User: The target is the bulb-type lectin domain of the Arabidopsis thaliana receptor-like serine/threonine-protein kinase SD1-8.

Target sequence: TLSASESLTISSNNTIVSPGNVFELGFFKPGLDSRWYLGIWYKAISKRTYVWVANRDTPLSSSIGTLKISDSNLVVLDQSDTPVWSTNLTGGDVRSPLVAELLDNGNFVLRDSKNSAPDGVLW

Starting antibody Fv, numbered sequentially along each chain: VH: EVQLVQSGAEVKKPGSSVKVSCKASGYTSTLSVTSWVRQAPGQGLEWMGEIVLENDDTYYAQKFQGRVTITADESTSTAYMELSSLRSEDTAVYYCARKVYDGTKRPDYWGQGTLVTVSS VL: NFMLTQPHSVSESPGKTVTISCTRSSGKDGYISVQWYQQRPGSAPTTVIYRSDERPSGVPDRFSGSIDSSSNSASLTISGLKTEDEADYYCQSSGFGTKDKVFGGGTKLTVL

Folding the sequences together gives this model.
Amino acid sequence: TLSASESLTISSNNTIVSPGNVFELGFFKPGLDSRWYLGIWYKAISKRTYVWVANRDTPLSSSIGTLKISDSNLVVLDQSDTPVWSTNLTGGDVRSPLVAELLDNGNFVLRDSKNSAPDGVLW
Amino acid sequence: EVQLVQSGAEVKKPGSSVKVSCKASGYTSTLSVTSWVRQAPGQGLEWMGEIVLENDDTYYAQKFQGRVTITADESTSTAYMELSSLRSEDTAVYYCARKVYDGTKRPDYWGQGTLVTVSS
Amino acid sequence: NFMLTQPHSVSESPGKTVTISCTRSSGKDGYISVQWYQQRPGSAPTTVIYRSDERPSGVPDRFSGSIDSSSNSASLTISGLKTEDEADYYCQSSGFGTKDKVFGGGTKLTVL
């Protein structure tokens, strides 16, 4: 999970793993150039197979990149704190801290940290 | 802990160029970006451009494209900003600023500013 | 591209709370990421908020930032005002995937 006070960075080399160890979310560089992406892949398959890529159209151009929760949205920020990808929720009234979770079905969801029921999922 | 020291004030004639230096001391990292921002007398801040120290990629504000060149010399921990074809409107204090991305909550570091005066 | 609009000046008494607004021009740009800078007279700027709501180490927790992407706006809130907070404050943002950085025109905060 990723809490509202946490961030995931390229330099940390950390990932988020689904509870059953099925999927893994993290930053990756597919080639030798400096293009970085945030994505989800199957954890158990040795040939890395990506099922989702957040910033596909707008690669990070250096190894400086951050995933965080901000104003009820997930956002990927570049070396200038410029967004290259975000969710587009207009959630306004939600005050409680949010958490991002990677599920065993491959979905990466943003939910109210105090409500684990399906109706607590905002994205 | 990081300190940025800029070169001294300069007086220039219209049509000439100026090159301002920004030397970093203390902790340094190539996971950092050096930016240049100017402030004309009595006015607000204006972004000029930046250099990513990991790969020397540069980005310039459209207003200054073709007139500004930003470089860095890692061996001396110094960044440079050169502005050509100076006009009286370029009279300003020029600041360098550096942000380090090492996973901690470091403040930005700002140089003391360099006054460039363009007069005939 | 876009503009950032700030009030020209705001004032408030010591101990009180002030909010400085920053509004992005035009339409459906999506998420807004805002940095806030403080500049005391004769000094270089310093960063008080980055990534919309984060404080660098050394910045008091009475400084806070927020955004409302649906209204294209951001706010800097300073509680427990002190006379040392008297300064100019600038917001700064950029659009999705763009290289251009935009500063607001600045807000002069006076602490009465």

Expert: Structures and binding changes alike reflect a model's prediction of each variant's interface, not measurement.

User: What happens with heavy K105→R, light Y31→F and light F96→L?

Expert: The predicted effect is positive, making this the best design so far. Without its hydroxyl, light F31 cannot hydrogen-bond to target S70, and its packing also disappears. Neighboring light I32 steps in, bonding to target S70 through its backbone and resting against V75 and P83. Light L96 keeps target P83, V84 and W85 but loses S86, while heavy 105 makes no lasting contact either way. No single mutation can take the credit.

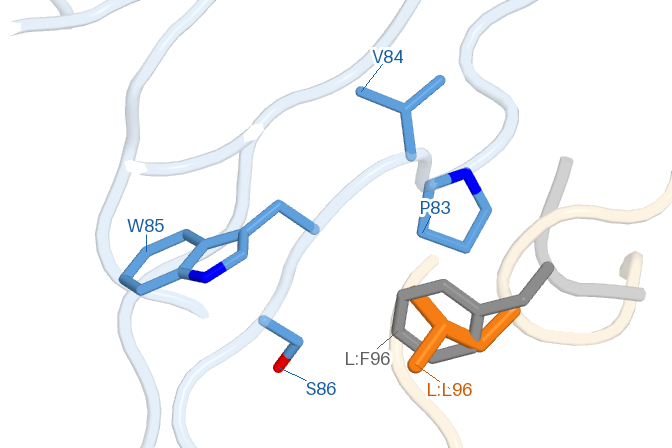
Light F96→L, with the old side chain gray, the new one orange, and target P83, V84, W85 and S86 blue. These views use one predicted model apiece and draw its polar contacts as dashes; the text follows the consensus of the predictions, so the two can differ.

User: What about heavy G103→Y?

Expert: It has a negative predicted effect, so glycine stays. Heavy G103, in CDR-H3, grazes target S11, whereas tyrosine finds no stable partner. The loop may need glycine's small size or flexibility, though the contacts do not settle this.

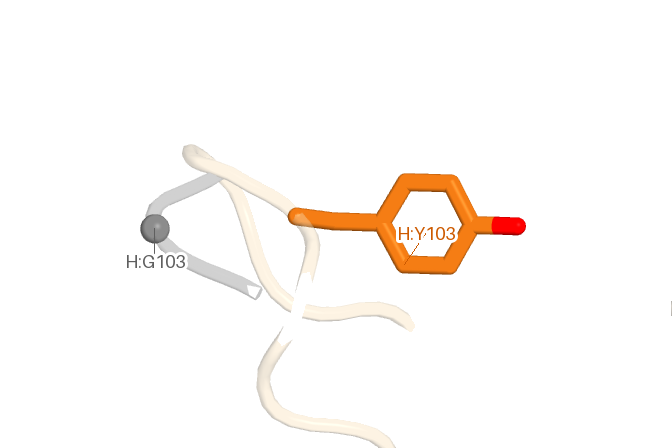
Heavy G103→Y, with the old binder laid onto the new pose.

User: And heavy T104→D with light I32→L and L96→F?

Expert: The predicted effect is neutral, and the candidate is set aside. Heavy D104 adds hydrogen bonds to target T9 and S12, and both light positions keep their partners. Losses elsewhere, including heavy L31 against target I64, may offset the gain.

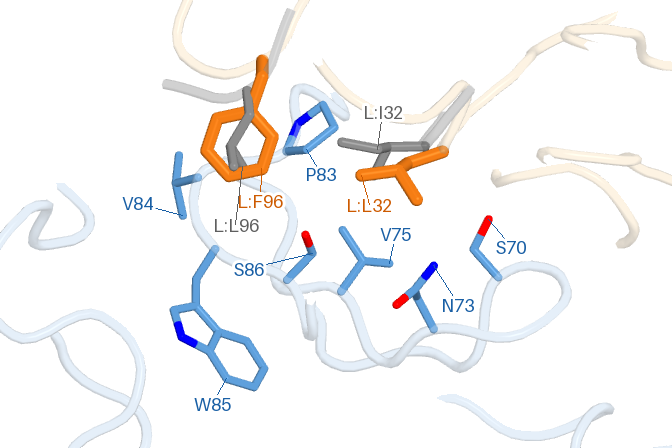
Light I32→L and L96→F near target S70, V75, P83, V84 and W85.

User: How does a candidate with light G30→I, I32→L, G95→E and L96→F fare?

Expert: With a slightly positive predicted effect, it becomes the best design so far. Light L32 keeps the backbone bond to target S70 and trades V75 for N73 and S86. Light F96 covers the same residues as leucine, and light S94 regains a hydrogen bond to target T82. Light I30 and E95 only skim the surface, yet they may contribute, since the other two mutations bring no gain alongside heavy T104→D.

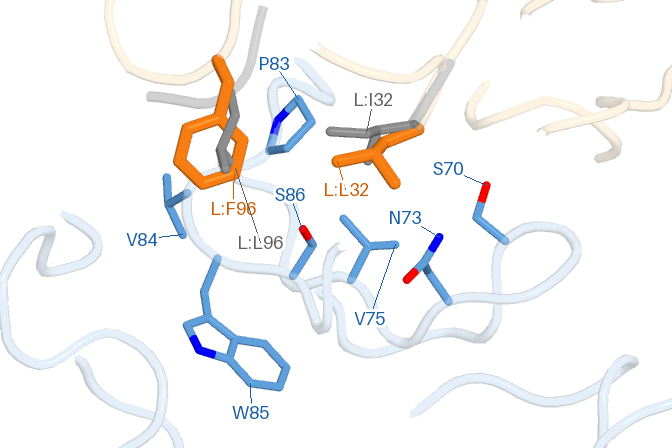
Light I32→L and L96→F beside target S70, N73 and P83 through S86.

User: What do heavy T34→V, heavy T104→D and light T98→G do?

Expert: Predicted binding is about unchanged, so none is kept. Heavy D104 again bonds to target T9 and S12, heavy V34 stays off the interface, and light G98 brushes target T82. Light R51 loses its salt bridge to target D81, possibly cancelling the new bonds.

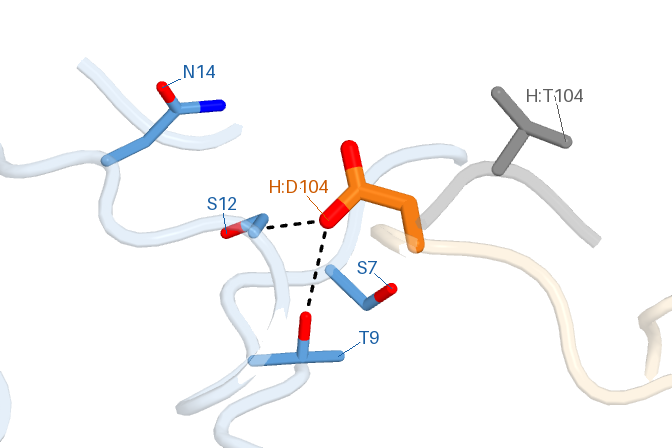
Heavy T104→D near target S7, T9, S12 and N14, with the old binder laid onto the new pose.

User: Suppose heavy T104→D and light T98→G come with light P56→E instead?

Expert: This too is neutral in the prediction, and the best design so far stands. Heavy D104 only grazes target S7, T9 and S12, although the heavy G103 backbone bonds to T9. Light G98 skims target T82, and light 56 has no lasting contact before or after.

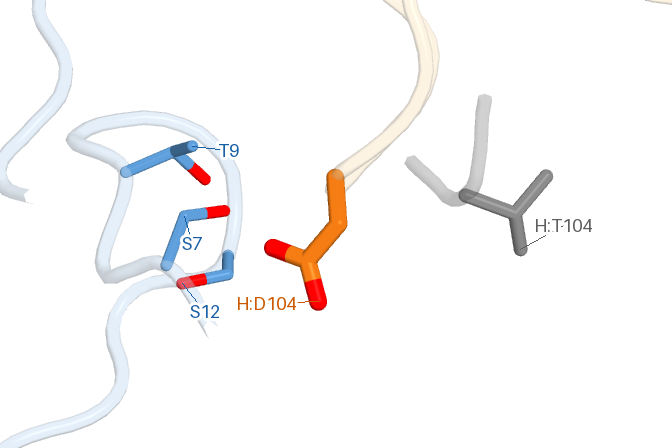
Heavy T104→D near target S7, T9 and S12, with the old binder overlaid on the new pose.

User: What about heavy E50→L and Y101→T with light Q35→F and S94→W?

Expert: The predicted effect is strongly negative, and the candidate is dropped. Heavy L50 cannot make glutamate's hydrogen bond to target S80. Heavy T101 still bonds to the target Q79 backbone but loses the ring's contact with I64. Light F35 lies against target D81, and light W94 replaces a hydrogen bond to target T82 with packing. Heavy E54 and N55 also lose bonds to target S63 and S61. Hydrophobic bulk probably suits this polar loop poorly, though the blame cannot be divided.

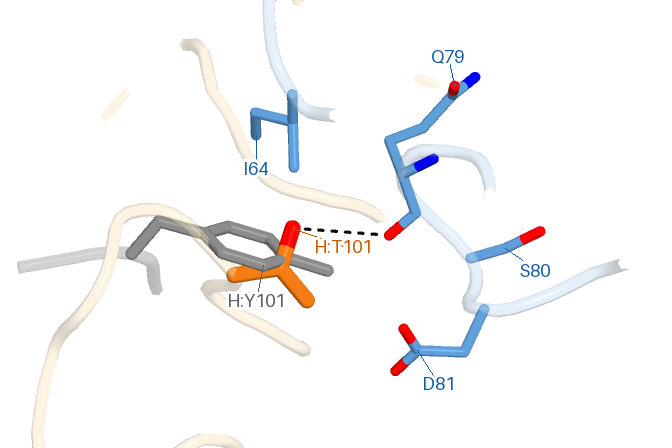
Heavy Y101→T beside target I64, Q79, S80 and D81.

User: And heavy T104→D and P107→K with light T98→G and K99→H?

Expert: Their predicted effect is slightly positive, and all four carry forward. Heavy D104 lightly touches target T9 and S12, light G98 brushes target T82, and heavy K107 has no steady partner. Light H99 gives up lysine's salt bridge to target D78. These contacts do not explain the improvement.

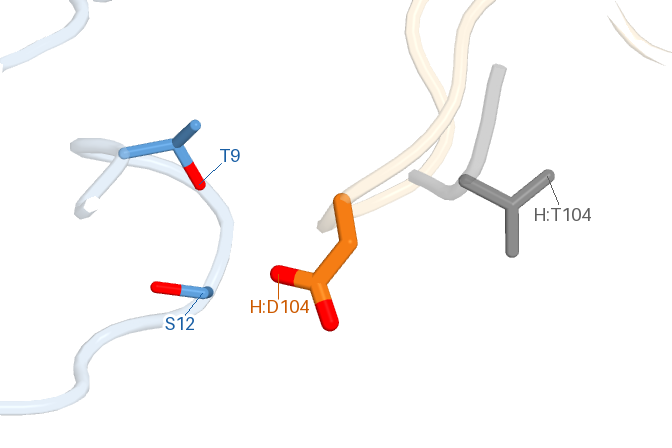
Heavy T104→D beside target T9 and S12.

User: What comes of heavy E54→S and Y59→T with light I30→S and F96→S?

Expert: The predicted effect is negative, so they are discarded. The shorter heavy side chains lose hydrogen bonds to target S63 and S61. Light S30 gains bonds to target N73, N88 and L89, while light S96 bonds to the target P83 backbone but no longer covers P83, V84 and W85. New polar contacts apparently fail to repay those losses.

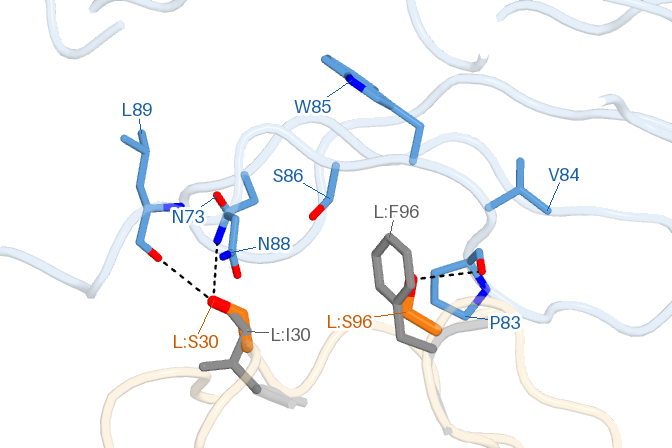
Light I30→S and F96→S near target N73, P83 through S86, N88 and L89.

User: How about heavy E54→L, K99→N and Y101→W with light Q35→Y?

Expert: Together they have a negative predicted effect and are not kept. Heavy L54 swaps hydrogen bonds to target S63 for packing, and heavy N99 loses a faint touch on target Q79 and S80. Heavy W101 and light Y35 add contacts with target D81, but backbone bonds to target S11 and S70 vanish elsewhere. The larger rings may shift the fit.

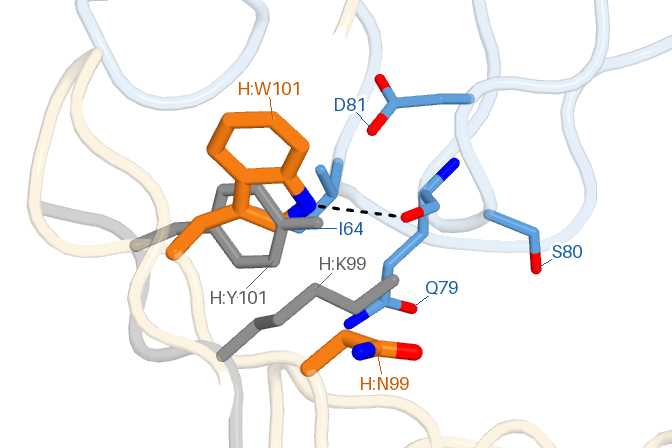
Heavy Y101→W and K99→N near target I64, Q79, S80 and D81.

User: What happens with heavy T34→V and D108→T plus light F31→M and H99→K?

Expert: The prediction is essentially unchanged, as is the best design so far. Light M31 grazes target S70 just as phenylalanine does, and the other positions lack steady contacts before and after, which may explain the tolerance.

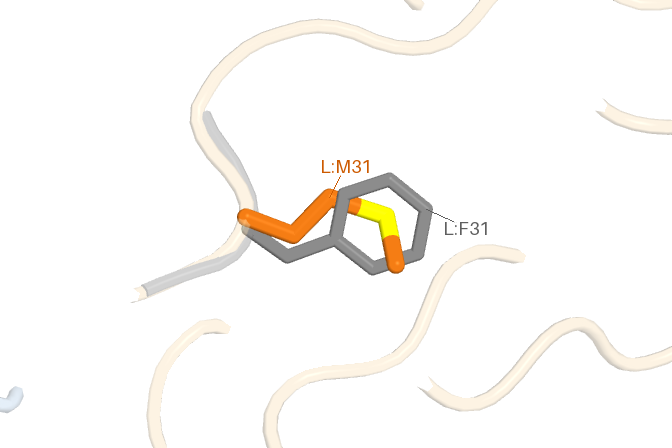
Close-up of light F31→M.

User: And light F31→S, S33→T, S94→Q and F96→Q?

Expert: This candidate has a neutral predicted effect and is left behind. Light S31 remains peripheral, light T33 preserves the bond to the target D81 backbone, and light Q94 leans on target T82 instead of bonding to it. Light Q96 still covers target P83, V84 and W85, suggesting that reach matters more there than an aromatic ring.

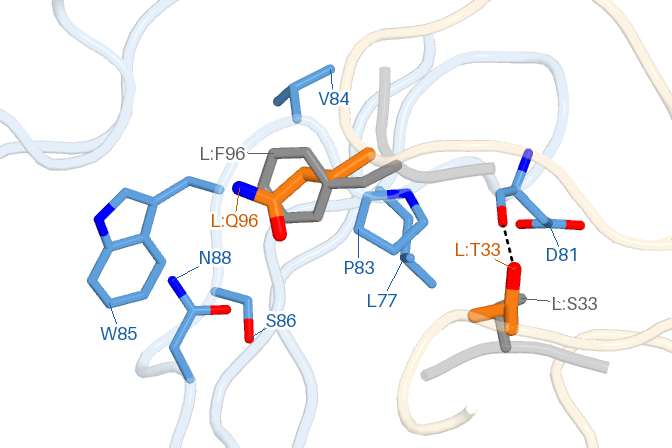
Light F96→Q and S33→T near target D81, P83, V84 and W85.

User: What does light G98→L do alone?

Expert: Its predicted effect is slightly positive, giving a new best design so far. Like glycine, leucine only brushes target T82, so the benefit may be indirect. Heavy E54 gains contact with target S62, heavy D104 with target S11 and light L32 with target S86, while some packing elsewhere is lost.

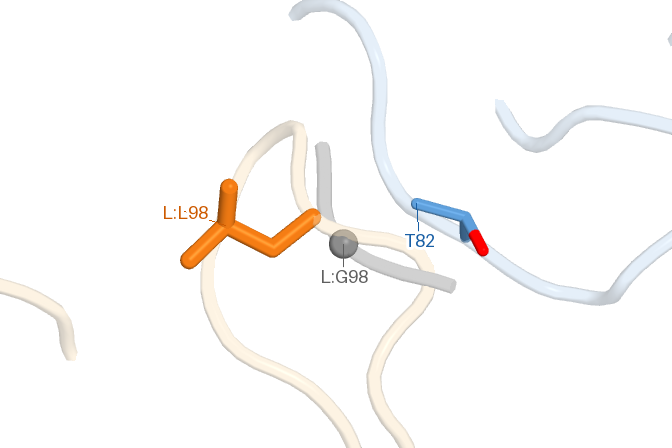
Light G98→L beside target T82.

User: What about heavy V33→S and E54→H with light R51→K?

Expert: The predicted effect is neutral, and they are not adopted. Heavy S33 loosens contact with target Q79, and heavy H54 keeps target S62 but loses the S63 bonds. Light K51 trades a hydrogen bond to target T66 for one to the D78 backbone and a salt bridge to D81, perhaps compensating.

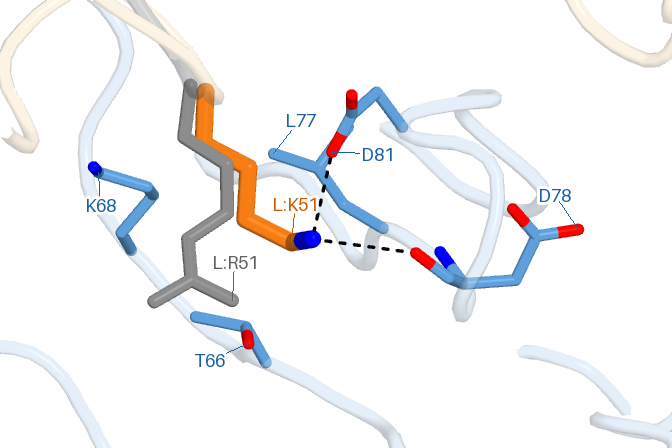
Light R51→K among target T66, K68, L77, D78 and D81.

User: Which design is best overall, and what does this target want?

Expert: The best is the candidate that adds light G98→L: VH: EVQLVQSGAEVKKPGSSVKVSCKASGYTSTLSVTSWVRQAPGQGLEWMGEIVLENDDTYYAQKFQGRVTITADESTSTAYMELSSLRSEDTAVYYCARKVYDGDRRKDYWGQGTLVTVSS VL: NFMLTQPHSVSESPGKTVTISCTRSSGKDIFLSVQWYQQRPGSAPTTVIYRSDERPSGVPDRFSGSIDSSSNSASLTISGLKTEDEADYYCQSSEFGLHDKVFGGGTKLTVL

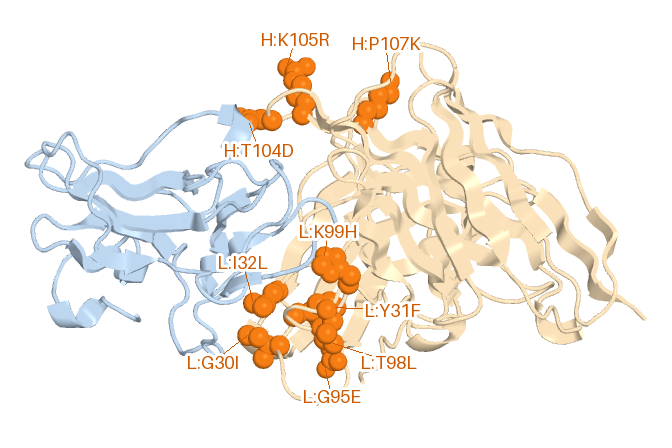
The final complex, with the target pale blue, the binder pale orange and side chains that differ from the start as orange spheres.

Its predicted binding is far better than the starting design's, with moderate confidence in the interface. It carries heavy T104→D, K105→R and P107→K, and light G30→I, Y31→F, I32→L, G95→E, T98→L and K99→H.

On the light chain, the predictions favor an aliphatic residue at 32 against target P83, and a side chain at 96 large enough to cover target P83 through W85. They retain a basic residue at light 51 near target T66 and L77, with acidic light D53 and E54 facing target K68, and slightly prefer leucine to glycine at light 98.

On the heavy chain, they favor E50 bonding to target S80, Y101 spanning target I64 and Q79, a polar residue at 54 that reaches target S62 or S63, and glycine over tyrosine at 103.

They disfavor combinations that put new aromatic bulk around target Q79 through T82, or that shorten several contacting side chains at once. Most of these preferences are inferred from grouped mutations, and extra hydrogen bonds alone do not reliably improve predicted binding.